Researcher: A phenylalanine at the end of a helix marks this site on a NUDIX domain-containing protein from Alphaproteobacteria.

The target sequence is: MTLGARGVVYDRARNAVLLIRHTYVPGWQIPGGGVEPGETMLEALTRELREEGNIEISAPPKLMSVHFNRHASRRDHVGVYLVTDFHQTAPIVPNREIAEAEFFEIGKFPKDTTSGTRRRINEAIFGAPQSPFW

The starting minibinder, 88 residues long, is: QNVRKYEATYPATEQEDGTYKADEEGIREFLESLGLEEDFIEEVLEDVRKIKDDESSTLFFKDGNYAVGVALDAKNGKLFVGVYIKEQ

In silico complex, binder last:
């Protein structure tokens, strides 16, 4: 059984969402990753946002939804948080895992933003009916 | 914090070419009632006409203080339209 935590990091002032692009797979995605043994989902999210986006959460984020990620495995589940109270401590410098991290204005997301990412943003920000699947 | 959200859901039916037909008149009336400009509404509808159950199934638009999200739920034959309005 694997559990992931991802964040829709939404800058309300710019109407923009943080997306990341990994060095080894195509497409832009919302940041996040696997929950480690001994971590809560929120702890995993907090760690991943620091690592992937230099994001410090300033107030508790809302857990919006949980999705069965059947493309990854028969037992992979991903929780999605809406993160609106935060600050970015520094721009992201490319590293071994993360090629880019950038805030994109709604309506201006890169063409290769993954479909799962688009669905989660529509759910979290616009209130689209939540899918049980990624 | 100074945001208003509105939403509506419409039946959507798959056509022979894989696009989904939705209630364009209903969508237009909904968006007009929220104060969106006609040319922006037509931009939204133009893309809705091309929507398929693929990477095009979720669309986003922005015009000034208005943001629109569209999502096709092909499994249930529905199209979601959400509008996010920033207030001053």
């Amino acid at each position: 059984m694997t559990l992931g935590a991802r964040g829709v990091v939404y800058d309300r002032a710019r109407n923009a969402v943080l997306l990341i692009r990994h060095t080894y797979v195509p497409g832009w995605q919302i940041p996040g990753g696997g929950v480690e043994p001994g971590e809560t989902m929120l702890e995993a999210l907090t760690r991943e946002l620091r690592e992937e986006g230099n994001i410090e959460i300033s107030a508790p984020p809302k857990l919006m939804s949980v999705h069965f990620n059947r493309h990854a495995s028969r037992r992979d589940h991903v929780g999605v948080y809406l993160v609106t109270d935060f600050h970015q401590t520094a721009p992201i410098v490319p590293n071994r895992e993360i090629a880019e991290a950038e805030f994109f204005e709604i309506g201006k997301f890169p063409k290769d933003t993954t479909s799962g990412t688009r669905r989660r943003i529509n759910e979290a920000i616009f209130g689209a009916p939540q899918s049980p699947f990624w | 914090q100074n945001v208003r959200k509105y939403e509506a859901t419409y039946p959507a039916t798959e056509q022979e070419d894989g696009t989904y037909k939705a209630d364009e008149e209903g969508i237009r009336e909904f968006l007009e009632s929220l104060g969106l400009e006609e040319d922006f509404i037509e931009e939204v509808l133009e893309d809705v006409r091309k929507i398929k159950d693929d990477e095009s199934s979720t669309l986003f638009f922005k015009d000034g203080n208005y943001a629109v999200g569209v999502a096709l739920d092909a499994k249930n034959g529905k199209l979601f339209v959400g509008v996010y309005i920033k207030e001053q």

Modeller: Every structure and binding outcome here is predicted from a modelled interface, not measured. Each variant makes substitutions in the running best binder and is compared with it.

Researcher: Does Y84E weaken the starting binder's hold on the target?

Modeller: No, the predicted hold becomes far firmer. The start has no reliable placement, whereas this glutamate on binder strand 6 hydrogen-bonds to target Y10 and N15. A smaller, polar side chain probably suits these partners better than a ring. Y84E is carried forward.

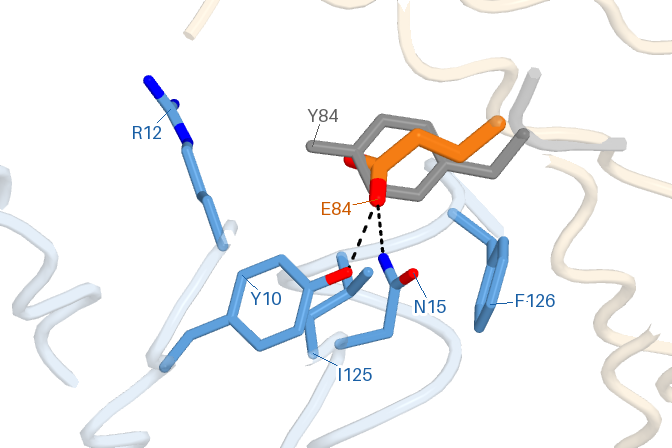
Y84E beside target Y10, N15 and F126, with the old side chain gray, the new one orange and target residues blue. Each close-up shows one of several predicted models, with close polar atoms joined by dashes; the text follows the consensus of the predictions, so the two can differ.

Researcher: Briefly, what does K5L/E7N do to binding?

Modeller: It improves predicted binding. On binder strand 1, K5 hydrogen-bonds to the backbone of target I125, while L5 rests against the helix-end phenylalanine, target F126. Binder N7 turns a glancing contact into a hydrogen bond to that residue's backbone. Covering the ring and pairing the backbone could each help, and both substitutions are kept.

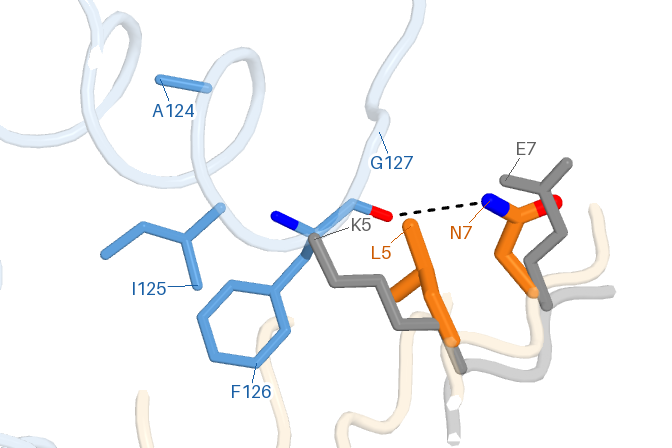
K5L/E7N beside target I125, F126 and G127.

Researcher: How does V83R/E84D fare against the running best?

Modeller: It is predicted to fare far worse, with no dependable bound arrangement. In the running best, binder V83 grazes target F126 and binder E84 bonds to target Y10 and N15. Arginine adds bulk and charge near the ring, and aspartate has less reach, but their effects cannot be separated.

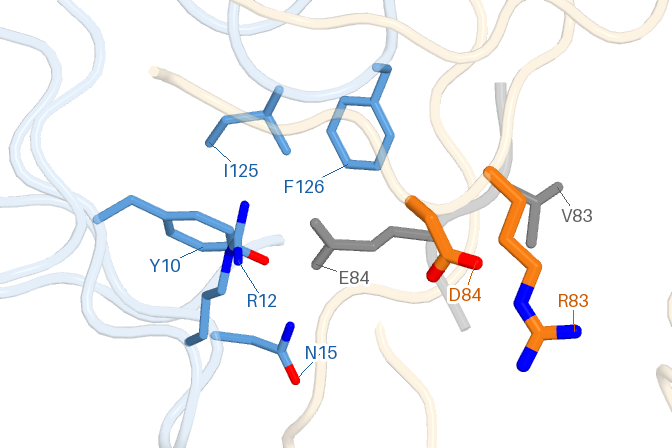
V83R/E84D laid onto the earlier pose, near target Y10, N15 and F126.

Researcher: Where does Q1L/G69M stand relative to the running best?

Modeller: Far behind in predicted binding, and without a reliable pose. Beforehand, binder loop residue Q1 lies against target A13, and G69 on binder strand 5 skims target N122 and F126. Methionine may not fit so close to the helix, though Q1L could contribute.

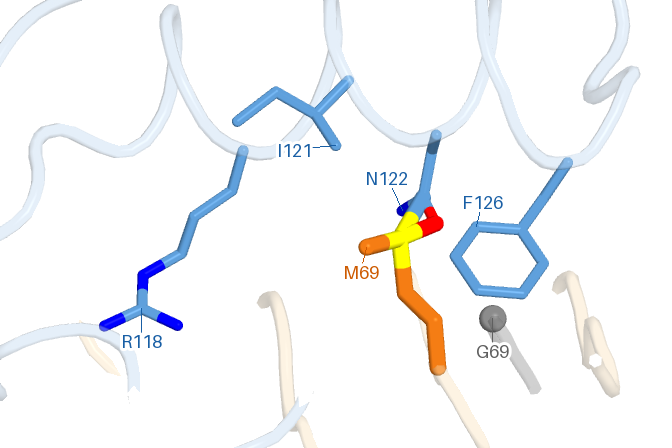
G69M beside target R118, I121, N122 and F126.

Researcher: Is complex formation favoured or disfavoured by F80L/G82S?

Modeller: Strongly disfavoured in the prediction, which finds no convincing placement. On the running best's strand 6, F80 spans target F126, G127, A128 and P129, and binder G82 brushes target F126. Leucine may cover that stretch poorly, or serine's hydroxyl may sit badly beside the ring.

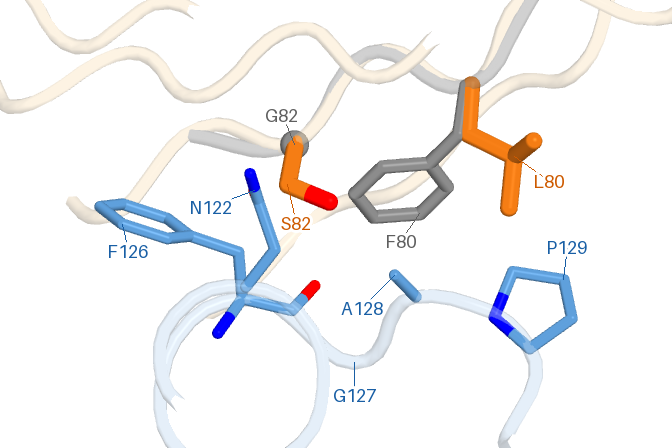
F80L/G82S laid onto the earlier pose, near target F126 through P129.

Researcher: True or false: F60I changes binding very little.

Modeller: True, as predicted. On binder strand 4, isoleucine keeps phenylalanine's contacts with target F109, R118, I121 and F126 but loses I106 and N122. New backbone hydrogen bonds from binder E55 and T58 to target R118 may compensate. Either hydrophobic side chain seems acceptable, and F60 stays.

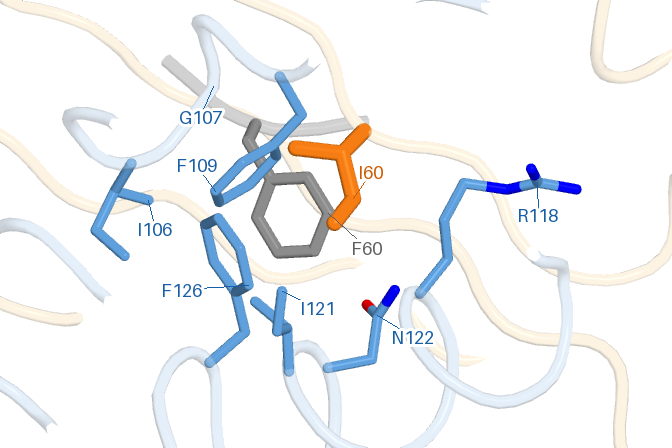
F60I beside target F109, R118, I121 and F126.

Researcher: Does G82A/E84N loosen the binder's hold?

Modeller: No, the predicted hold becomes firmer. Binder A82 sits against target F126, which glycine only brushes. Binder N84 keeps glutamate's hydrogen bond to target N15 and its contact with F126, exchanging target Y10 for I106. The pose shifts, and binder S57 bonds to target N122 instead of R119. A methyl and a short, neutral amide plausibly fit more snugly around the ring. Both join the running best.

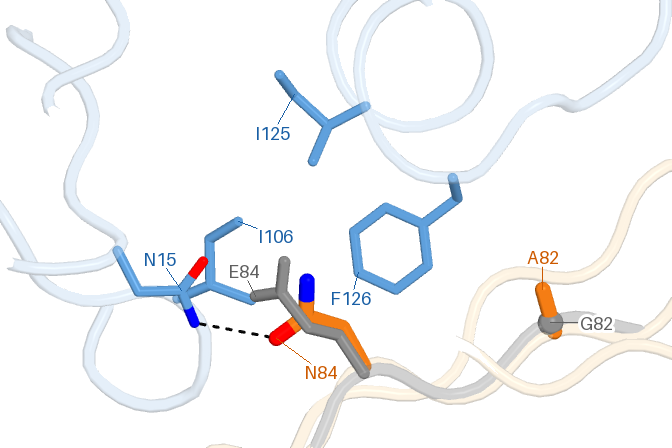
G82A/E84N near target N15, I106 and F126, with the old binder laid onto the new pose.

Researcher: In brief, how does L5K/L59Y affect binding?

Modeller: It greatly impairs predicted binding, leaving no trustworthy pose. L59 on binder strand 4 ordinarily nestles among target F109, R118, I121, N122 and F126, where tyrosine may be too large or polar. Lysine also replaces binder L5 beside target F126, so either substitution could be responsible.

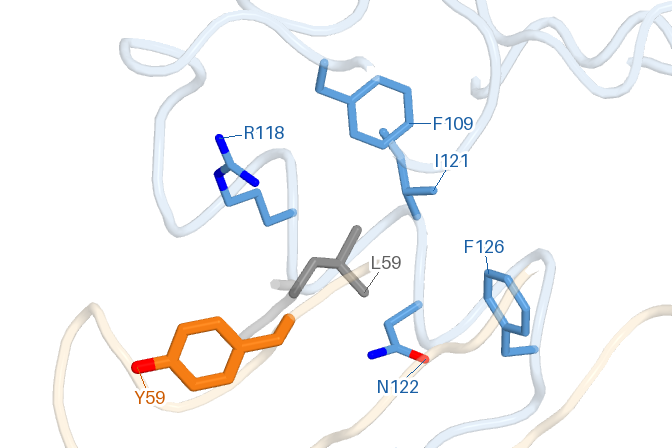
L59Y beside target F109, R118, I121, N122 and F126.

Researcher: How does K62N/N84E fare compared with the running best?

Modeller: Far worse, by prediction. Binder loop position 62 grazes target G107 with either side chain. Glutamate at binder position 84 still bonds to target N15 but loses I106, and binder S57 and L59 lose contact with target N122. The fit along the helix appears looser.

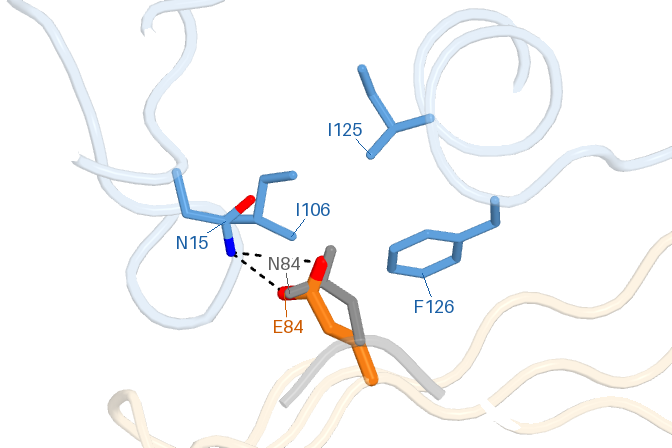
N84E beside target N15, I106 and F126.

Researcher: Where does L5K/A67L stand on binding?

Modeller: Far behind the running best in the prediction. Binder K5 trades leucine's packing against target F126 for a hydrogen bond to the G127 backbone. On binder strand 5, A67 meets target F126, while leucine also reaches N15 and I106. The pose is different, so these extra contacts need not mean a better fit.

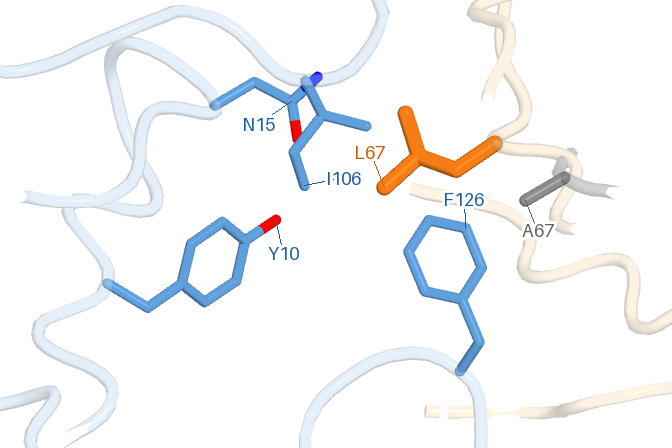
A67L near target N15, I106 and F126, with the old binder laid onto the new pose.

Researcher: Does L59F/G69Y favour or disfavour the complex?

Modeller: It heavily disfavours the modelled complex, and no credible placement emerges. Binder L59 otherwise lies between target F109 and the helix, its backbone bonded to target R118, while binder G69 has no side chain to accommodate. Either new ring could crowd that face.

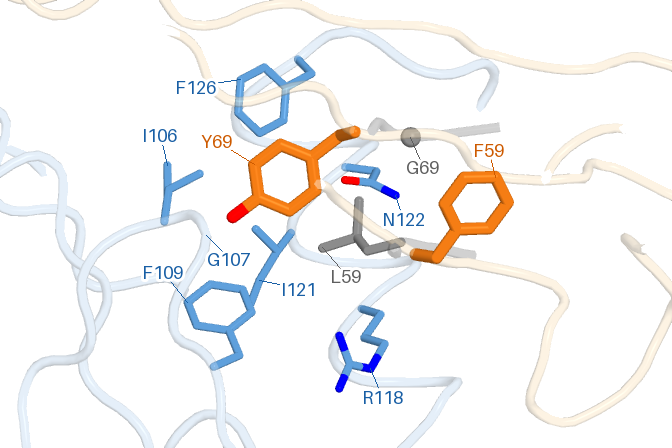
L59F/G69Y beside target F109, R118, N122 and F126.

Researcher: True or false: N84E alone makes little difference.

Modeller: False; predicted binding deteriorates sharply. Glutamate bonds to target Y10 and N15 but gives up I106, the pose shifts, and binder S57 loses target R119 and N122. This isolates position 84: glutamate beats tyrosine in the starting design, yet asparagine is much preferred alongside binder A82, perhaps for its shorter reach or lack of charge.

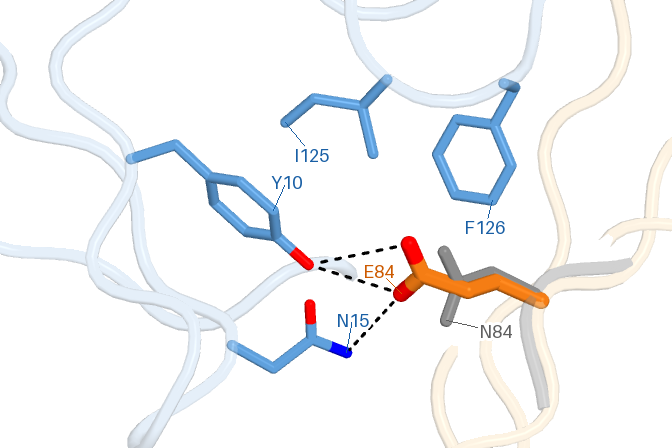
N84E near target Y10, N15 and F126, with the old binder laid onto the new pose.

Researcher: Does Y66N/N84S reduce the hold on the target?

Modeller: Yes, the predicted hold is much reduced. Position 66 on binder strand 5 loses its faint contact with target G107. Binder S84 retains the bond to target N15 but misses I106, and the pose shifts. That bond alone seems insufficient, although Y66N may share the blame.

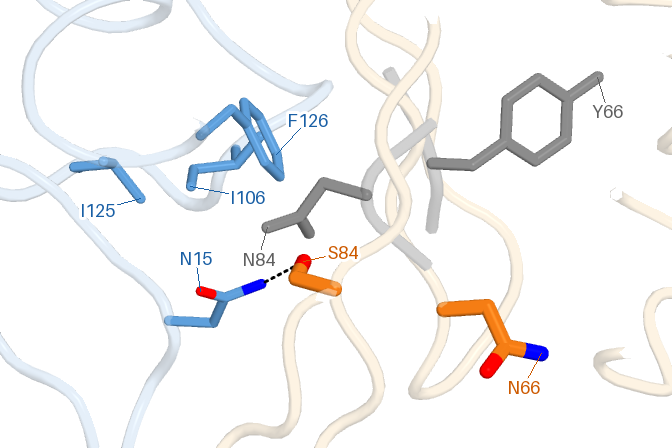
Y66N/N84S with target N15, I106 and F126.

Researcher: Briefly, what is the effect of E55D/N84E?

Modeller: Predicted binding is badly impaired. Binder loop residue E55 has no steady partner, while aspartate hydrogen-bonds to target S115. However, binder E84 again lacks target I106, and binder L59 loses target F109 and N122. The new bond apparently cannot offset N84E.

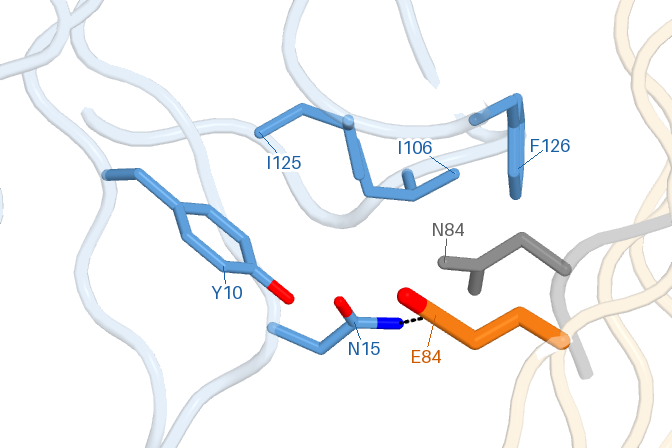
N84E beside target Y10, N15, I106 and F126.

Researcher: How does V3L/F61Y fare against the running best?

Modeller: It is expected to fare far worse. On binder strand 1, leucine adds target Y10 and R12 to valine's contact with N15. But binder loop residue F61 lies against target G107, F109, P110 and R118, whereas tyrosine merely skims I106 and G107. That niche may not accommodate a hydroxyl, though F61Y is not isolated.

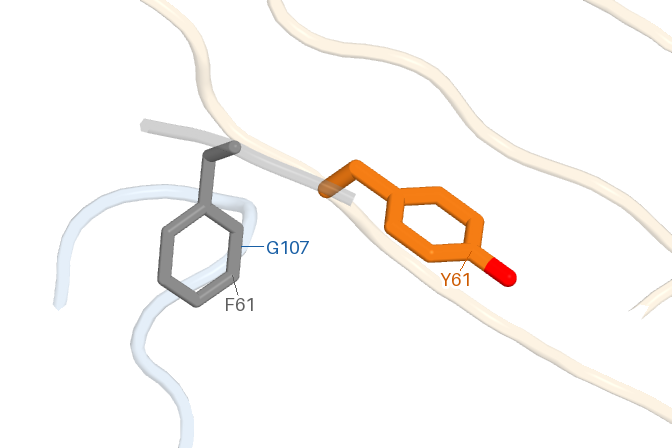
F61Y near target G107, with the old binder laid onto the new pose.

Researcher: Where does P11D/A67L stand relative to the running best?

Modeller: Far behind in predicted binding, with its placement uncertain. P11 on binder strand 1 has no steady target contact, so contacts cannot explain any effect there. Binder A67 sits against target F126, and the setback in both A67L variants suggests limited room without proving it.

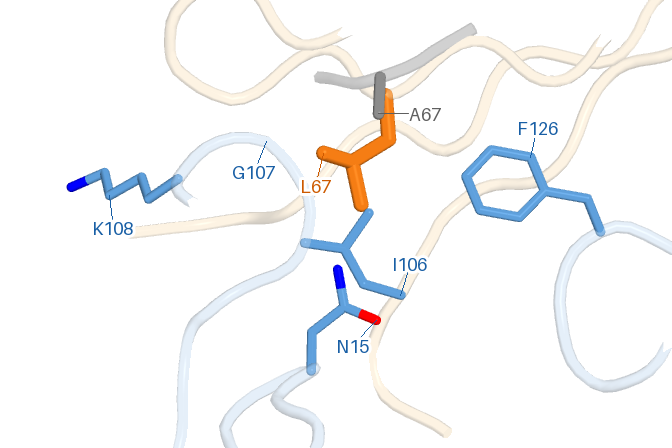
A67L laid onto the earlier pose, near target N15, I106 and F126.

Researcher: Is complex formation favoured or disfavoured by K62N alone?

Modeller: Disfavoured, the prediction says. Lysine only brushes target G107, while asparagine bonds to the target's I106 backbone and lies against G107 and K108. Yet the pose shifts, separating binder V3 from target N15 and binder S57 from target R119 and N122. The local gain seems to cost more elsewhere.

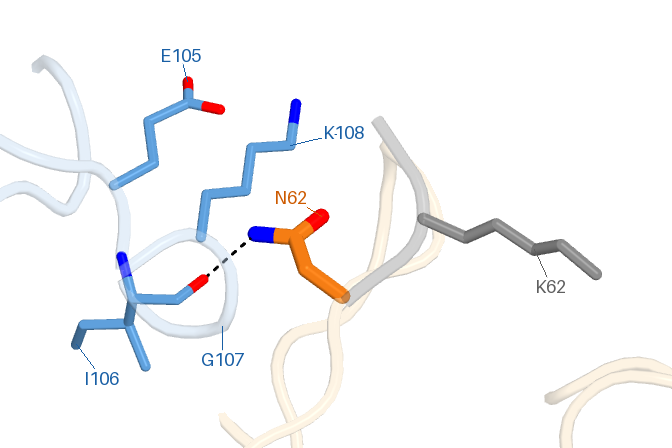
K62N near target I106, G107 and K108, with the old binder laid onto the new pose.

Researcher: True or false: L5I/K86M leaves binding much the same.

Modeller: False; computed binding deteriorates greatly. Binder I5 meets target F126 as leucine does. On binder strand 6, however, K86 forms a salt bridge with target E105, which methionine replaces with packing against target R14 and N15. The missing charge is a plausible cause, though isoleucine's branching may also matter.

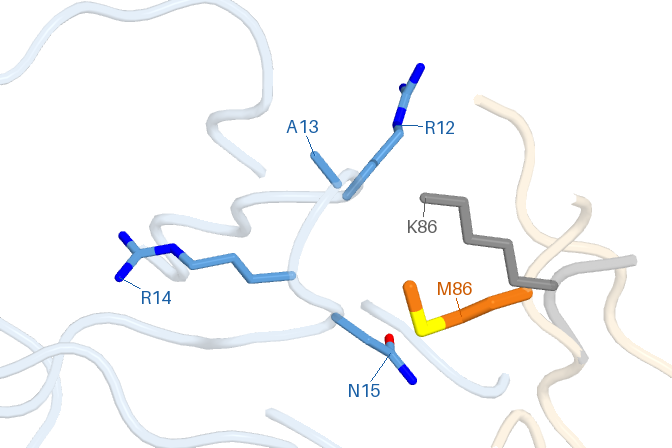
K86M near target R14 and N15, with the old binder laid onto the new pose.

Researcher: Does F80R/K86L weaken the binder's hold?

Modeller: Yes, the predicted hold is far weaker. Binder R80 bonds to the backbone of target F126 and G127, but of phenylalanine's broad packing only the target A128 contact remains. Binder L86 touches target N15 instead of pairing with E105, and the pose shifts. Lost aromatic cover and lost charge pairing could both contribute.

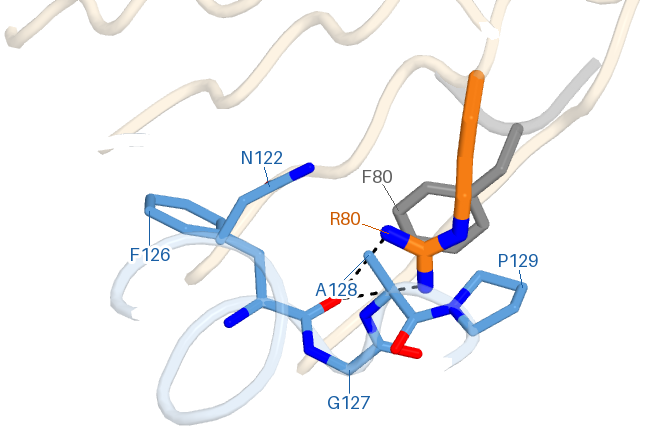
F80R beside target F126, G127, A128 and P129.

Researcher: Which design is best overall?

Modeller: The one carrying K5L/E7N/G82A/Y84N relative to the start. Its predicted binding is far better, and its interface is modelled with confidence.

Its sequence is: QNVRLYNATYPATEQEDGTYKADEEGIREFLESLGLEEDFIEEVLEDVRKIKDDESSTLFFKDGNYAVGVALDAKNGKLFVAVNIKEQ

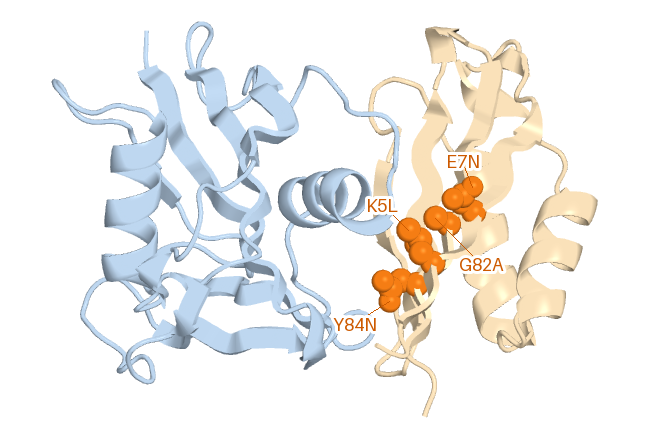
The final complex, with the target pale blue, the binder pale orange and side chains that differ from the start as orange spheres.

Researcher: What does this target want from a binder?

Modeller: The predictions favour a close, mostly nonpolar surround for target F126, with binder L5, L59 and F80 supplying larger side chains and A67 and A82 small ones. Binder L59 and F61 also cover the patch around target F109 and R118.

Around that core, they favour a neutral amide at binder position 84 that reaches both target N15 and I106, a positive charge at 86 facing target E105, and binder S57 hydrogen-bonded to target N122. The backbone of binder D63 and G64 pairs with that of target G107.

They argue against bulk at binder positions 67 and 69, rings at 59, tyrosine at 61, and replacing F80 or K86, although these warnings all come from paired substitutions. They also discourage adding a local hydrogen bond at the expense of the fit along the target helix.